The target was a bacterial core-binding (CB) domain-containing protein.

Target sequence: MTPSIELQFNHYYTQHCKHLKLQGLQPKTIDAYSRAIRRIGEHFQGHLDNLSQEQLVDYFYDLLNRLSWSAVKLDLYGLKFFYTHVLHKSWVDVPMVKPPRCTRIPDIVTVAEALYFS

Starting minibinder sequence: SEEARREFEEMKRKAFEFYDMMMSGSVSDDNVLNVMIELVDLEEEMKRHMAKNGATEISRLLLEFIQMLADYWDGRVEEAQRKKEAAQ

In silico complex, binder last:
Amino acid sequence: MTPSIELQFNHYYTQHCKHLKLQGLQPKTIDAYSRAIRRIGEHFQGHLDNLSQEQLVDYFYDLLNRLSWSAVKLDLYGLKFFYTHVLHKSWVDVPMVKPPRCTRIPDIVTVAEALYFS
Amino acid sequence: SEEARREFEEMKRKAFEFYDMMMSGSVSDDNVLNVMIELVDLEEEMKRHMAKNGATEISRLLLEFIQMLADYWDGRVEEAQRKKEAAQ
Repeated sequence: MTPSIELQFNHYYTQHCKHLKLQGLQPKTIDAYSRAIRRIGEHFQGHLDNLSQEQLVDYFYDLLNRLSWSAVKLDLYGLKFFYTHVLHKSWVDVPMVKPPRCTRIPDIVTVAEALYFS
Repeated sequence: SEEARREFEEMKRKAFEFYDMMMSGSVSDDNVLNVMIELVDLEEEMKRHMAKNGATEISRLLLEFIQMLADYWDGRVEEAQRKKEAAQ
């Protein structure tokens, strides 16, 4: 990351955190949305303000290889907040790949029982 | 080790708290996102625990439980968002 790009990223990140506080979000939400911007900033080496839809789709696809779908979804929410409040750009729809498993309450109860008696 | 056992039991206790909330239906739409975030964090904590202490049959089962709970609560977050949009 060059010094000028680092300065720009630090500015965007600072603005992101300020807006998170101003929206009155819960502390855990603030932490999750802040982490989302740090993670994507590391991946794109600070270049966040002109990402294409293709770059975003590829990024989230790669993220699914190492994080759960719910964790990736939290990063998506954090980035949507950044687009709305910091970049002032329309959010680009990123098609979320539905998780391969369909979790139902009876399946959860079965695992709960196994853990309870373990 | 005793620390590993203590960590496992605390994560199991937390997971069952969210399971009990699922079974009771007591969590309001305003709090479902916080529950989902808590479960995502718990999943990461469990993965770190397993990396440090080794994976066992029971630790894999607890990780699966946490993941299933996270999937359920993610669905609740989606539902809450749809209700909010429909009300506008």

All structures and binding outcomes described here were computed, and none was measured.

## Mutant 1

In the binder's helix 3, Leu62 to Gly together with Phe65 to Arg was predicted to be deleterious. Gly62 lost the leucine's contact with target Leu115. Phe65 had lain against target Ile108, Val111, Ala112 and Leu115, whereas arginine met Thr110, Val111 and Ala114. Poorer coverage of this hydrophobic patch was a likely cause, and glycine may also have weakened the helix. The starting design remained the running best.

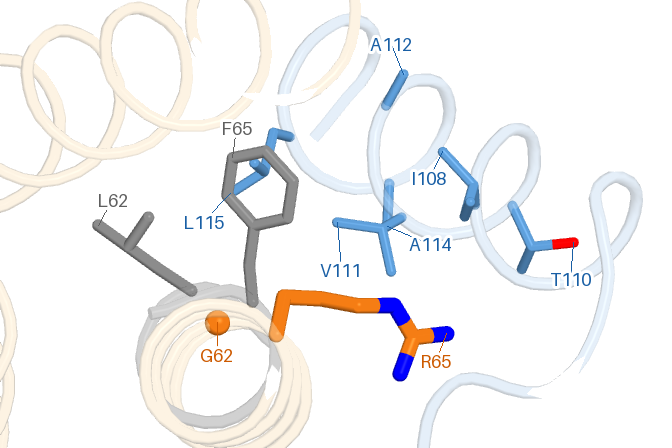
Phe65 to Arg and Leu62 to Gly, with old side chains in gray, new in orange, and target residues including Ile108, Val111 and Leu115 in blue. Dashes in these pictures mark polar contacts in a single prediction; a bond that most other predictions lack is treated as absent in the text.

## Mutant 2

Tyr19 to Arg, in helix 1, was predicted to be neutral and was not kept. The tyrosine had rested on target Ile108, Val109 and Ala112, while arginine only grazed Ile108 and Ala112. The ring's packing therefore appeared dispensable.

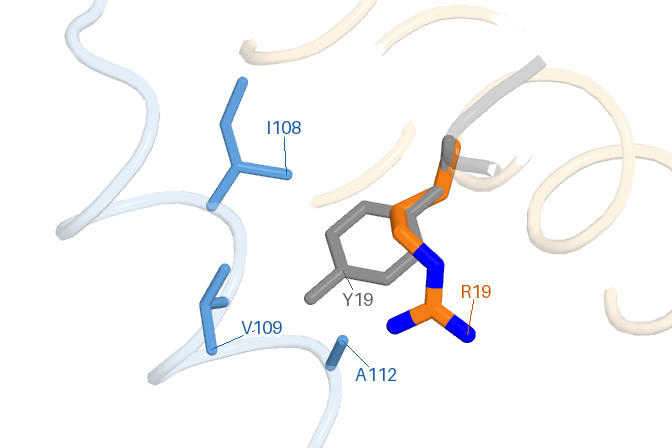
Tyr19 to Arg beside target Ile108, Val109 and Ala112.

## Mutant 3

Predicted affinity was essentially unchanged by Glu64 to Tyr in helix 3. The glutamate had made only marginal contact with target Arg101, and tyrosine leaned on target Val111 instead. Extra packing there brought no evident gain, so Glu64 was retained.

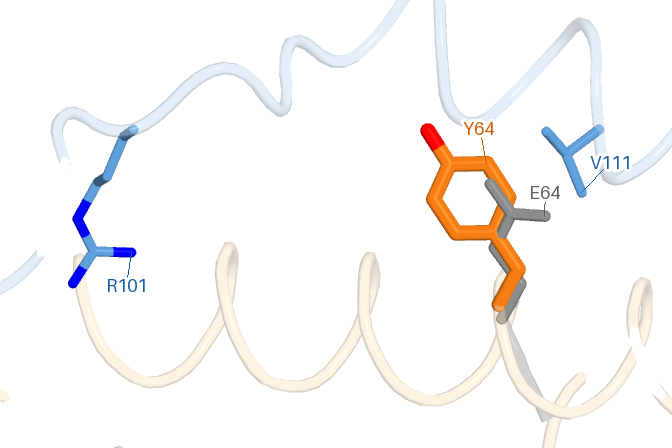
Glu64 to Tyr with target Arg101 and Val111.

## Mutant 4

Asp41 to Asn in helix 2, combined with Leu69 to Lys in helix 3, was neither favored nor disfavored by the calculation. The uncharged asparagine gave up salt bridges to target Lys28 and Arg35, while Lys69 settled against target Ile108, which leucine had hardly reached. Either the bridges contributed little or other changes offset their loss. Neither substitution was kept.

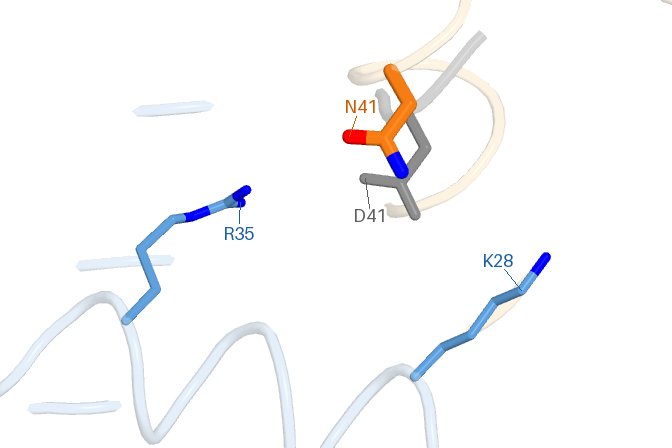
Asp41 to Asn with target Lys28 and Arg35.

## Mutant 5

The helix 3 pair Phe65 to Met and Glu78 to Asn was predicted to be neutral and was set aside. Methionine lost target Ile108 but still covered Val111, Ala112 and Leu115. At binder position 78, a hydrogen bond replaced the salt bridge to target Lys73. Each new side chain preserved some of the original chemistry, which may explain the tolerance.

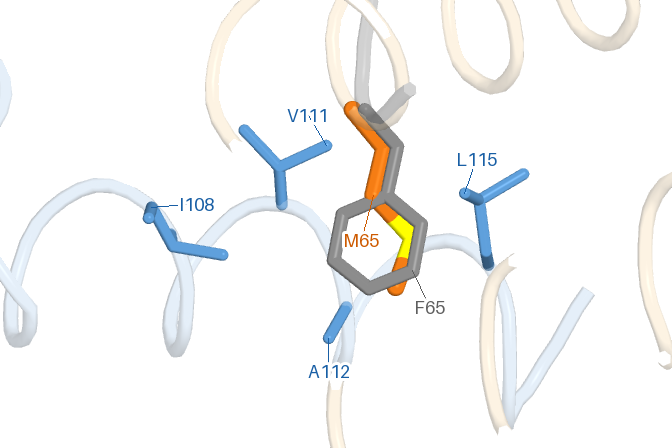
Phe65 to Met against target Ile108, Val111, Ala112 and Leu115.

## Mutant 6

With Asp74 to Asn and Gln81 to Met, both in helix 3, the design was predicted to bind more tightly. Position 74 exchanged a salt bridge to target Lys73 for a hydrogen bond to target Tyr77. Met81 lay against the same tyrosine, whereas glutamine had lacked a stable partner. Binder Met36 and Glu78 also gained contacts with that residue.

Tyrosine offers both a ring for packing and a hydroxyl for hydrogen bonding, so surrounding it plausibly produced the gain, although neither substitution was isolated. This mutant became the running best.

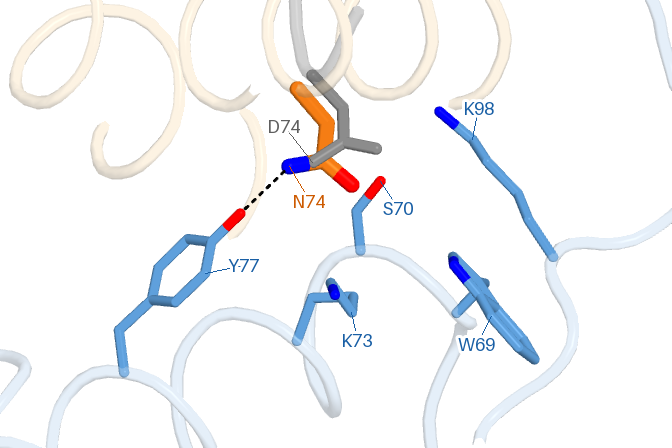
Asp74 to Asn among target Trp69, Ser70, Lys73 and Tyr77.

## Mutant 7

Lys47 to Trp, in helix 2, lowered predicted affinity and was discarded. The lysine had only brushed target Ser68, and tryptophan found no lasting contact. Binder Asp41 lost its salt bridge to target Arg35, but that loss had been tolerated in mutant 4, so the contacts did not clearly explain the result.

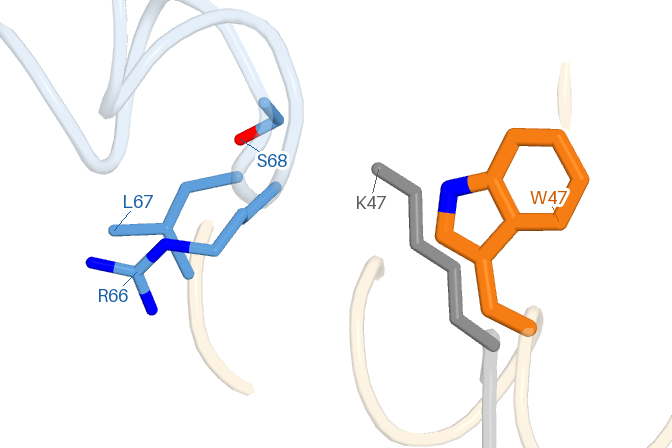
Lys47 to Trp near target Arg66, Leu67 and Ser68.

## Mutant 8

The calculation strongly disfavored Ile37 to Tyr in helix 2 combined with Gly75 to Tyr in helix 3. Ile37 had fitted among target Lys28, Thr29, Ala32 and Leu74. Its replacement left Thr29 and hydrogen bonded to target Arg35. Tyr75 made no consistent contact, where glycine had skimmed target Lys98.

Binder Met36, Asp41 and Glu43 also lost their respective contacts with target Tyr77, Arg35 and Ser68. This suggested that one or both bulky rings had disturbed the seating of helix 2, and neither was kept.

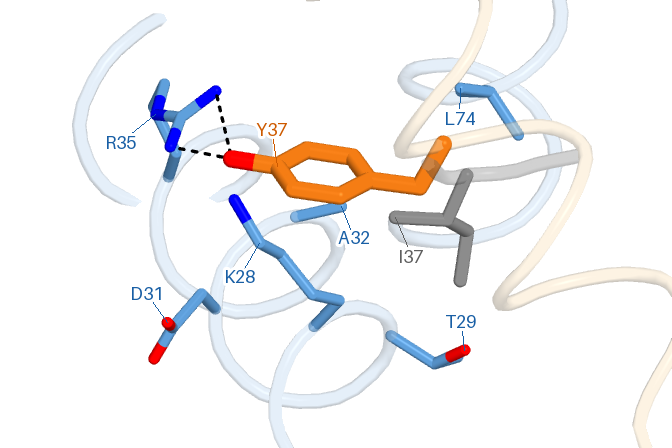
Ile37 to Tyr with target Lys28, Thr29, Ala32, Arg35 and Leu74.

## Mutant 9

A mutant carrying Ile37 to Glu and Leu61 to Met was predicted to bind more weakly. Glu37 hydrogen bonded to the backbone and side chain of target Thr29 but lost Ala32. In helix 3, Met61 held target Ala114 and Leu115 but lost Val111. Placing a charge beside target Leu74, or thinning the nonpolar packing, may have outweighed the new bonds. The running best was unchanged.

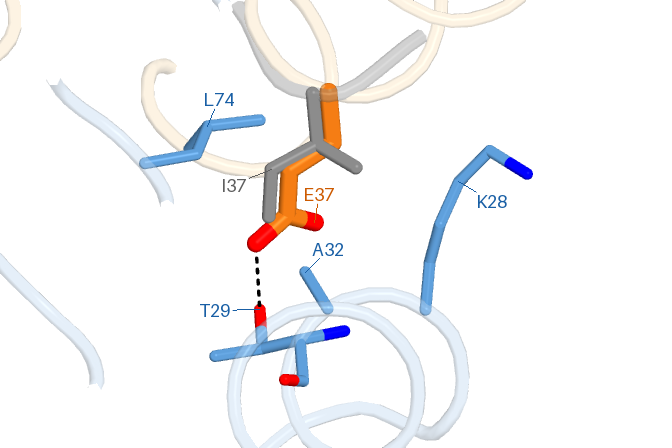
Ile37 to Glu with target Lys28, Thr29, Ala32 and Leu74.

## Mutant 10

Tyr72 to Phe, in helix 3, was predicted to be neutral. Phenylalanine preserved the contact with target Ile105 and also reached Ile108, suggesting that these nonpolar partners had no need of the hydroxyl. The substitution was not carried forward.

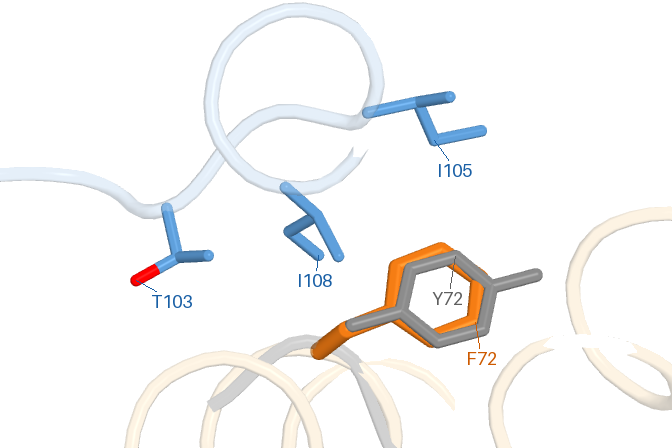
Tyr72 to Phe near target Thr103, Ile105 and Ile108.

## Mutant 11

Predicted affinity was lower when Ile37 to Glu was paired with Met68 to Lys, and both were dropped. Glu37 again hydrogen bonded to target Thr29, this time keeping all of the isoleucine's partners. In helix 3, Lys68 retained target Thr103 and Val111, lost Asp107 and Ile108, and approached the like-charged Arg101. Either substitution could have contributed, but the recurrence of Glu37 pointed to a cost of partly burying its carboxylate.

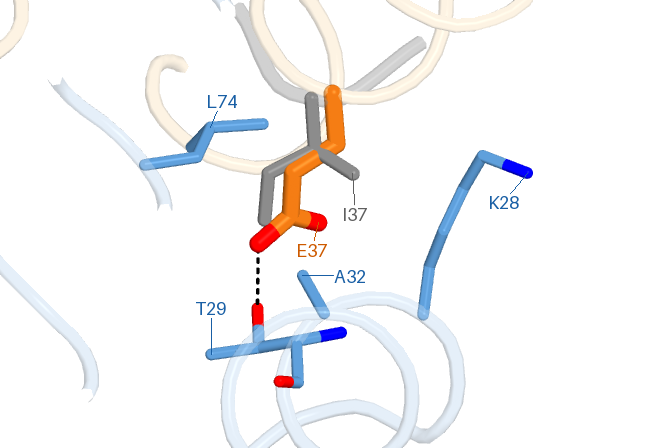
Ile37 to Glu amid target Lys28, Thr29, Ala32 and Leu74.

## Mutant 12

Glu38 to Tyr with Asn74 to Trp left predicted affinity about the same. In helix 2, Tyr38 rested on target Lys28 as glutamate had. Trp74 gave up the hydrogen bond to target Tyr77, formed one to Ser70, and spread over Trp69, Ser70, Lys73, Leu74 and Tyr77. Meanwhile, binder helix 1 lost contacts with target Ile105 and Val109, perhaps cancelling any local gain. The pair was not adopted.

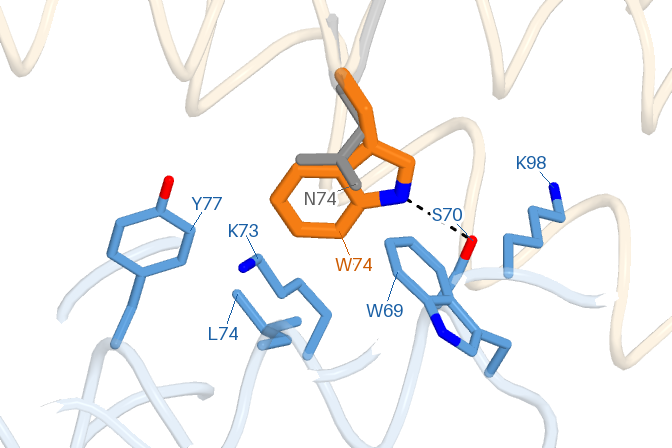
Asn74 to Trp with target Trp69, Ser70, Lys73, Leu74 and Tyr77.

## Mutant 13

Phe16 to Leu in helix 1 and Val77 to Phe in helix 3 were jointly predicted to be deleterious. Leu16 still touched target Ala112 and Tyr116 but no longer reached Leu115, while binder Phe77 met target Tyr77 as valine had. Despite new hydrogen bonds, helix 1 also lost packing against target Ile105 and Val109. Reduced hydrophobic contact was a plausible cause, though it could not be assigned to one substitution. Both were discarded.

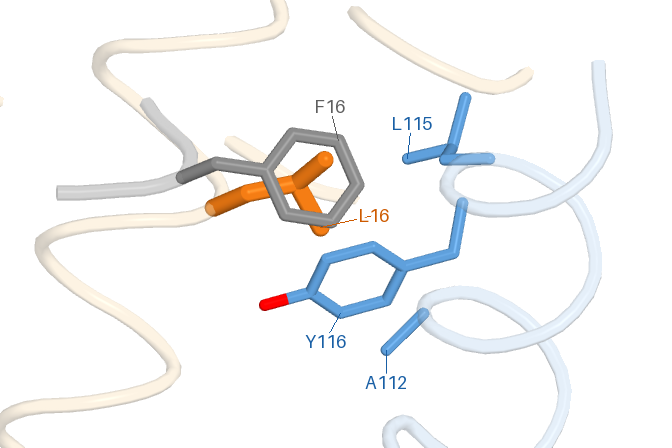
Phe16 to Leu beside target Ala112, Leu115 and Tyr116.

## Mutant 14

After Val77 to Ile and Glu78 to Phe, the design was predicted to bind much more weakly. Isoleucine maintained the valine's contact with target Tyr77. Glu78 had formed a salt bridge to target Lys73 and a hydrogen bond to target Tyr77, but phenylalanine engaged neither, and binder Asn74 lost its own bond to the tyrosine. Disruption of this polar network was the likeliest explanation, although the substitutions were not separated. The running best stood.

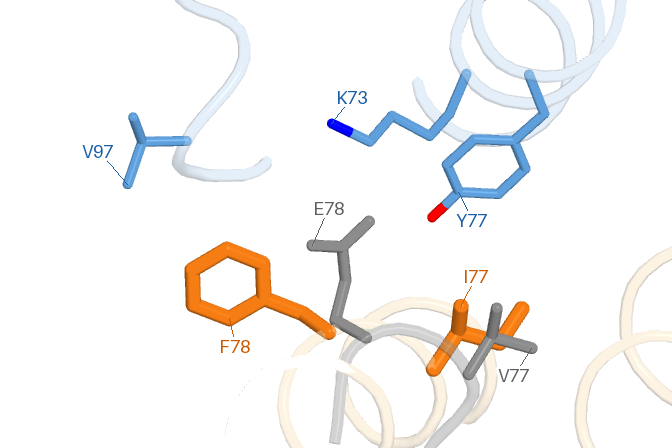
Glu78 to Phe and Val77 to Ile with target Lys73, Tyr77 and Val97.

## Mutant 15

Asp71 to Tyr, in helix 3, was predicted to be beneficial. The aspartate had paired with target Arg101 and touched Thr103. Tyrosine relinquished the salt bridge, kept Thr103 and nestled against target Trp69, Pro99 and Pro100. Binder Asn74 also gained contact with Trp69.

Aromatic rings pack well against proline and tryptophan, and covering these surfaces was probably worth more than the charge pair. Tyr71 joined Asn74 and Met81 in the running best.

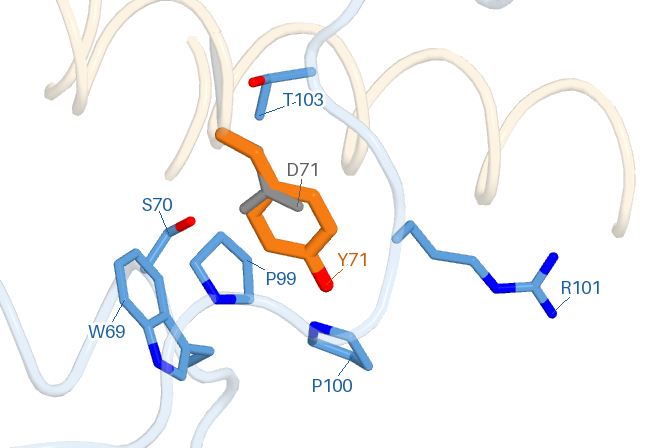
Asp71 to Tyr with target Trp69, Pro99, Pro100, Arg101 and Thr103.

## Mutant 16

The calculation was indifferent to Ile37 to Thr, which was not kept. Threonine stayed against target Lys28 and Leu74, lost Ala32, and replaced packing on Thr29 with a hydrogen bond. Being compact, uncharged and beta-branched like isoleucine, it may have suited this site better than glutamate or tyrosine.

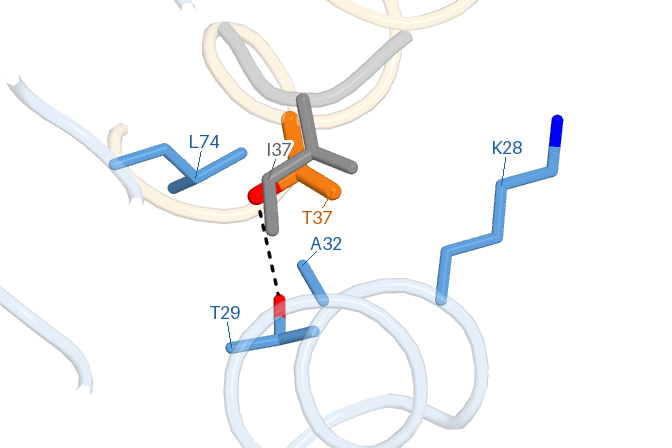
Ile37 to Thr with target Lys28, Thr29, Ala32 and Leu74.

## Mutant 17

Met81 to Phe made no appreciable difference to predicted affinity. Both side chains lay against target Tyr77, suggesting that either a flexible or an aromatic hydrophobic group could cover the ring. Methionine was retained.

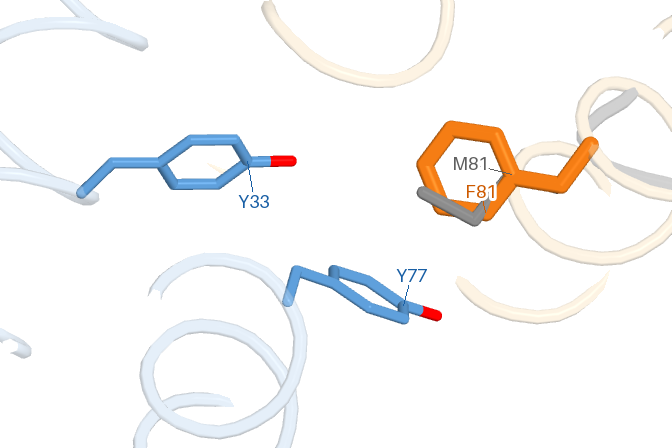
Met81 to Phe near target Tyr33 and Tyr77.

## Mutant 18

On its own, Met68 to Lys was predicted to be neutral and was not adopted. Lysine kept target Val111 and traded Asp107 and Ile108 for Thr103, while binder Leu69 took up contact with Ile108. This tolerance further implicated Glu37 in mutant 11, although the binder had since acquired Tyr71.

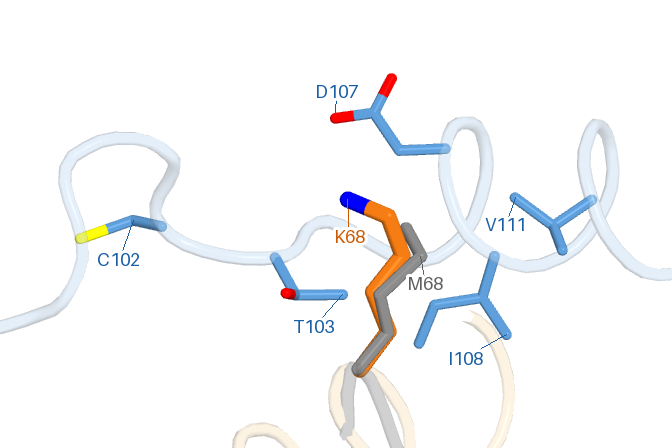
Met68 to Lys with target Thr103, Asp107, Ile108 and Val111.

## Mutant 19

Asp30 to Glu, in the loop before helix 2, together with Ile37 to Thr, gave a predicted affinity similar to that of the running best. Position 30 lost its backbone hydrogen bond to target Gln26, and Thr37 kept only target Lys28 and Leu74. Neither the loop bond nor the isoleucine's full reach seemed essential. The pair was not carried forward.

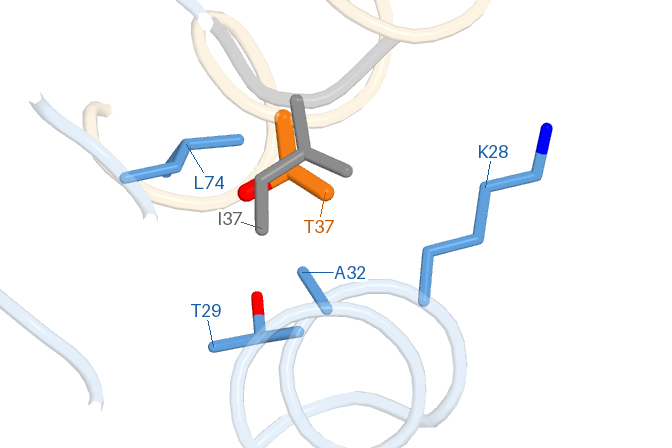
Ile37 to Thr beside target Lys28, Thr29, Ala32 and Leu74.

## Final design

The best design overall was mutant 15, which carried Asp71 to Tyr, Asp74 to Asn and Gln81 to Met. It was predicted to bind far more tightly than the starting design, and its interface was modelled with confidence.

Final sequence: SEEARREFEEMKRKAFEFYDMMMSGSVSDDNVLNVMIELVDLEEEMKRHMAKNGATEISRLLLEFIQMLAYYWNGRVEEAMRKKEAAQ

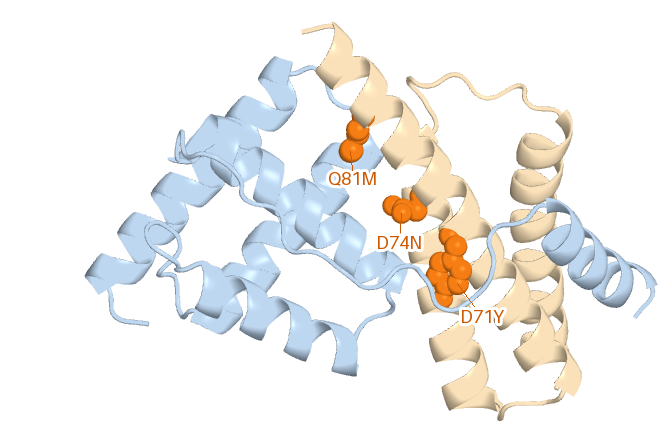
The final complex, with the target in pale blue, the binder in pale orange and side chains that differ from the start as orange spheres.

## What the target wants from a binder

The predictions favored an aromatic side chain at binder position 71, against target Trp69, Pro99 and Pro100. Around target Tyr77, they favored a hydrophobic residue at 81, methionine or phenylalanine, together with asparagine at 74, where tryptophan was also tolerated. Position 78 appeared to need a polar group able to engage target Lys73, such as glutamate or asparagine.

Binder Phe16, Leu61, Leu62 and Phe65 covered the hydrophobic face of the target helix bearing Val111, Ala112 and Leu115. The calculation favored keeping substantial nonpolar side chains there, with methionine acceptable at 65. At binder position 37, it preferred a compact, uncharged isoleucine or threonine. Positions 19, 64 and 68 were more permissive, and added contacts alone did not guarantee higher predicted affinity.

The predictions argued against tryptophan at binder position 47. They also disfavored designs with glutamate or tyrosine at 37, tyrosine at 75, phenylalanine at 78, glycine at 62 with arginine at 65, or leucine at 16 with phenylalanine at 77, although these cautions all rested on double mutants.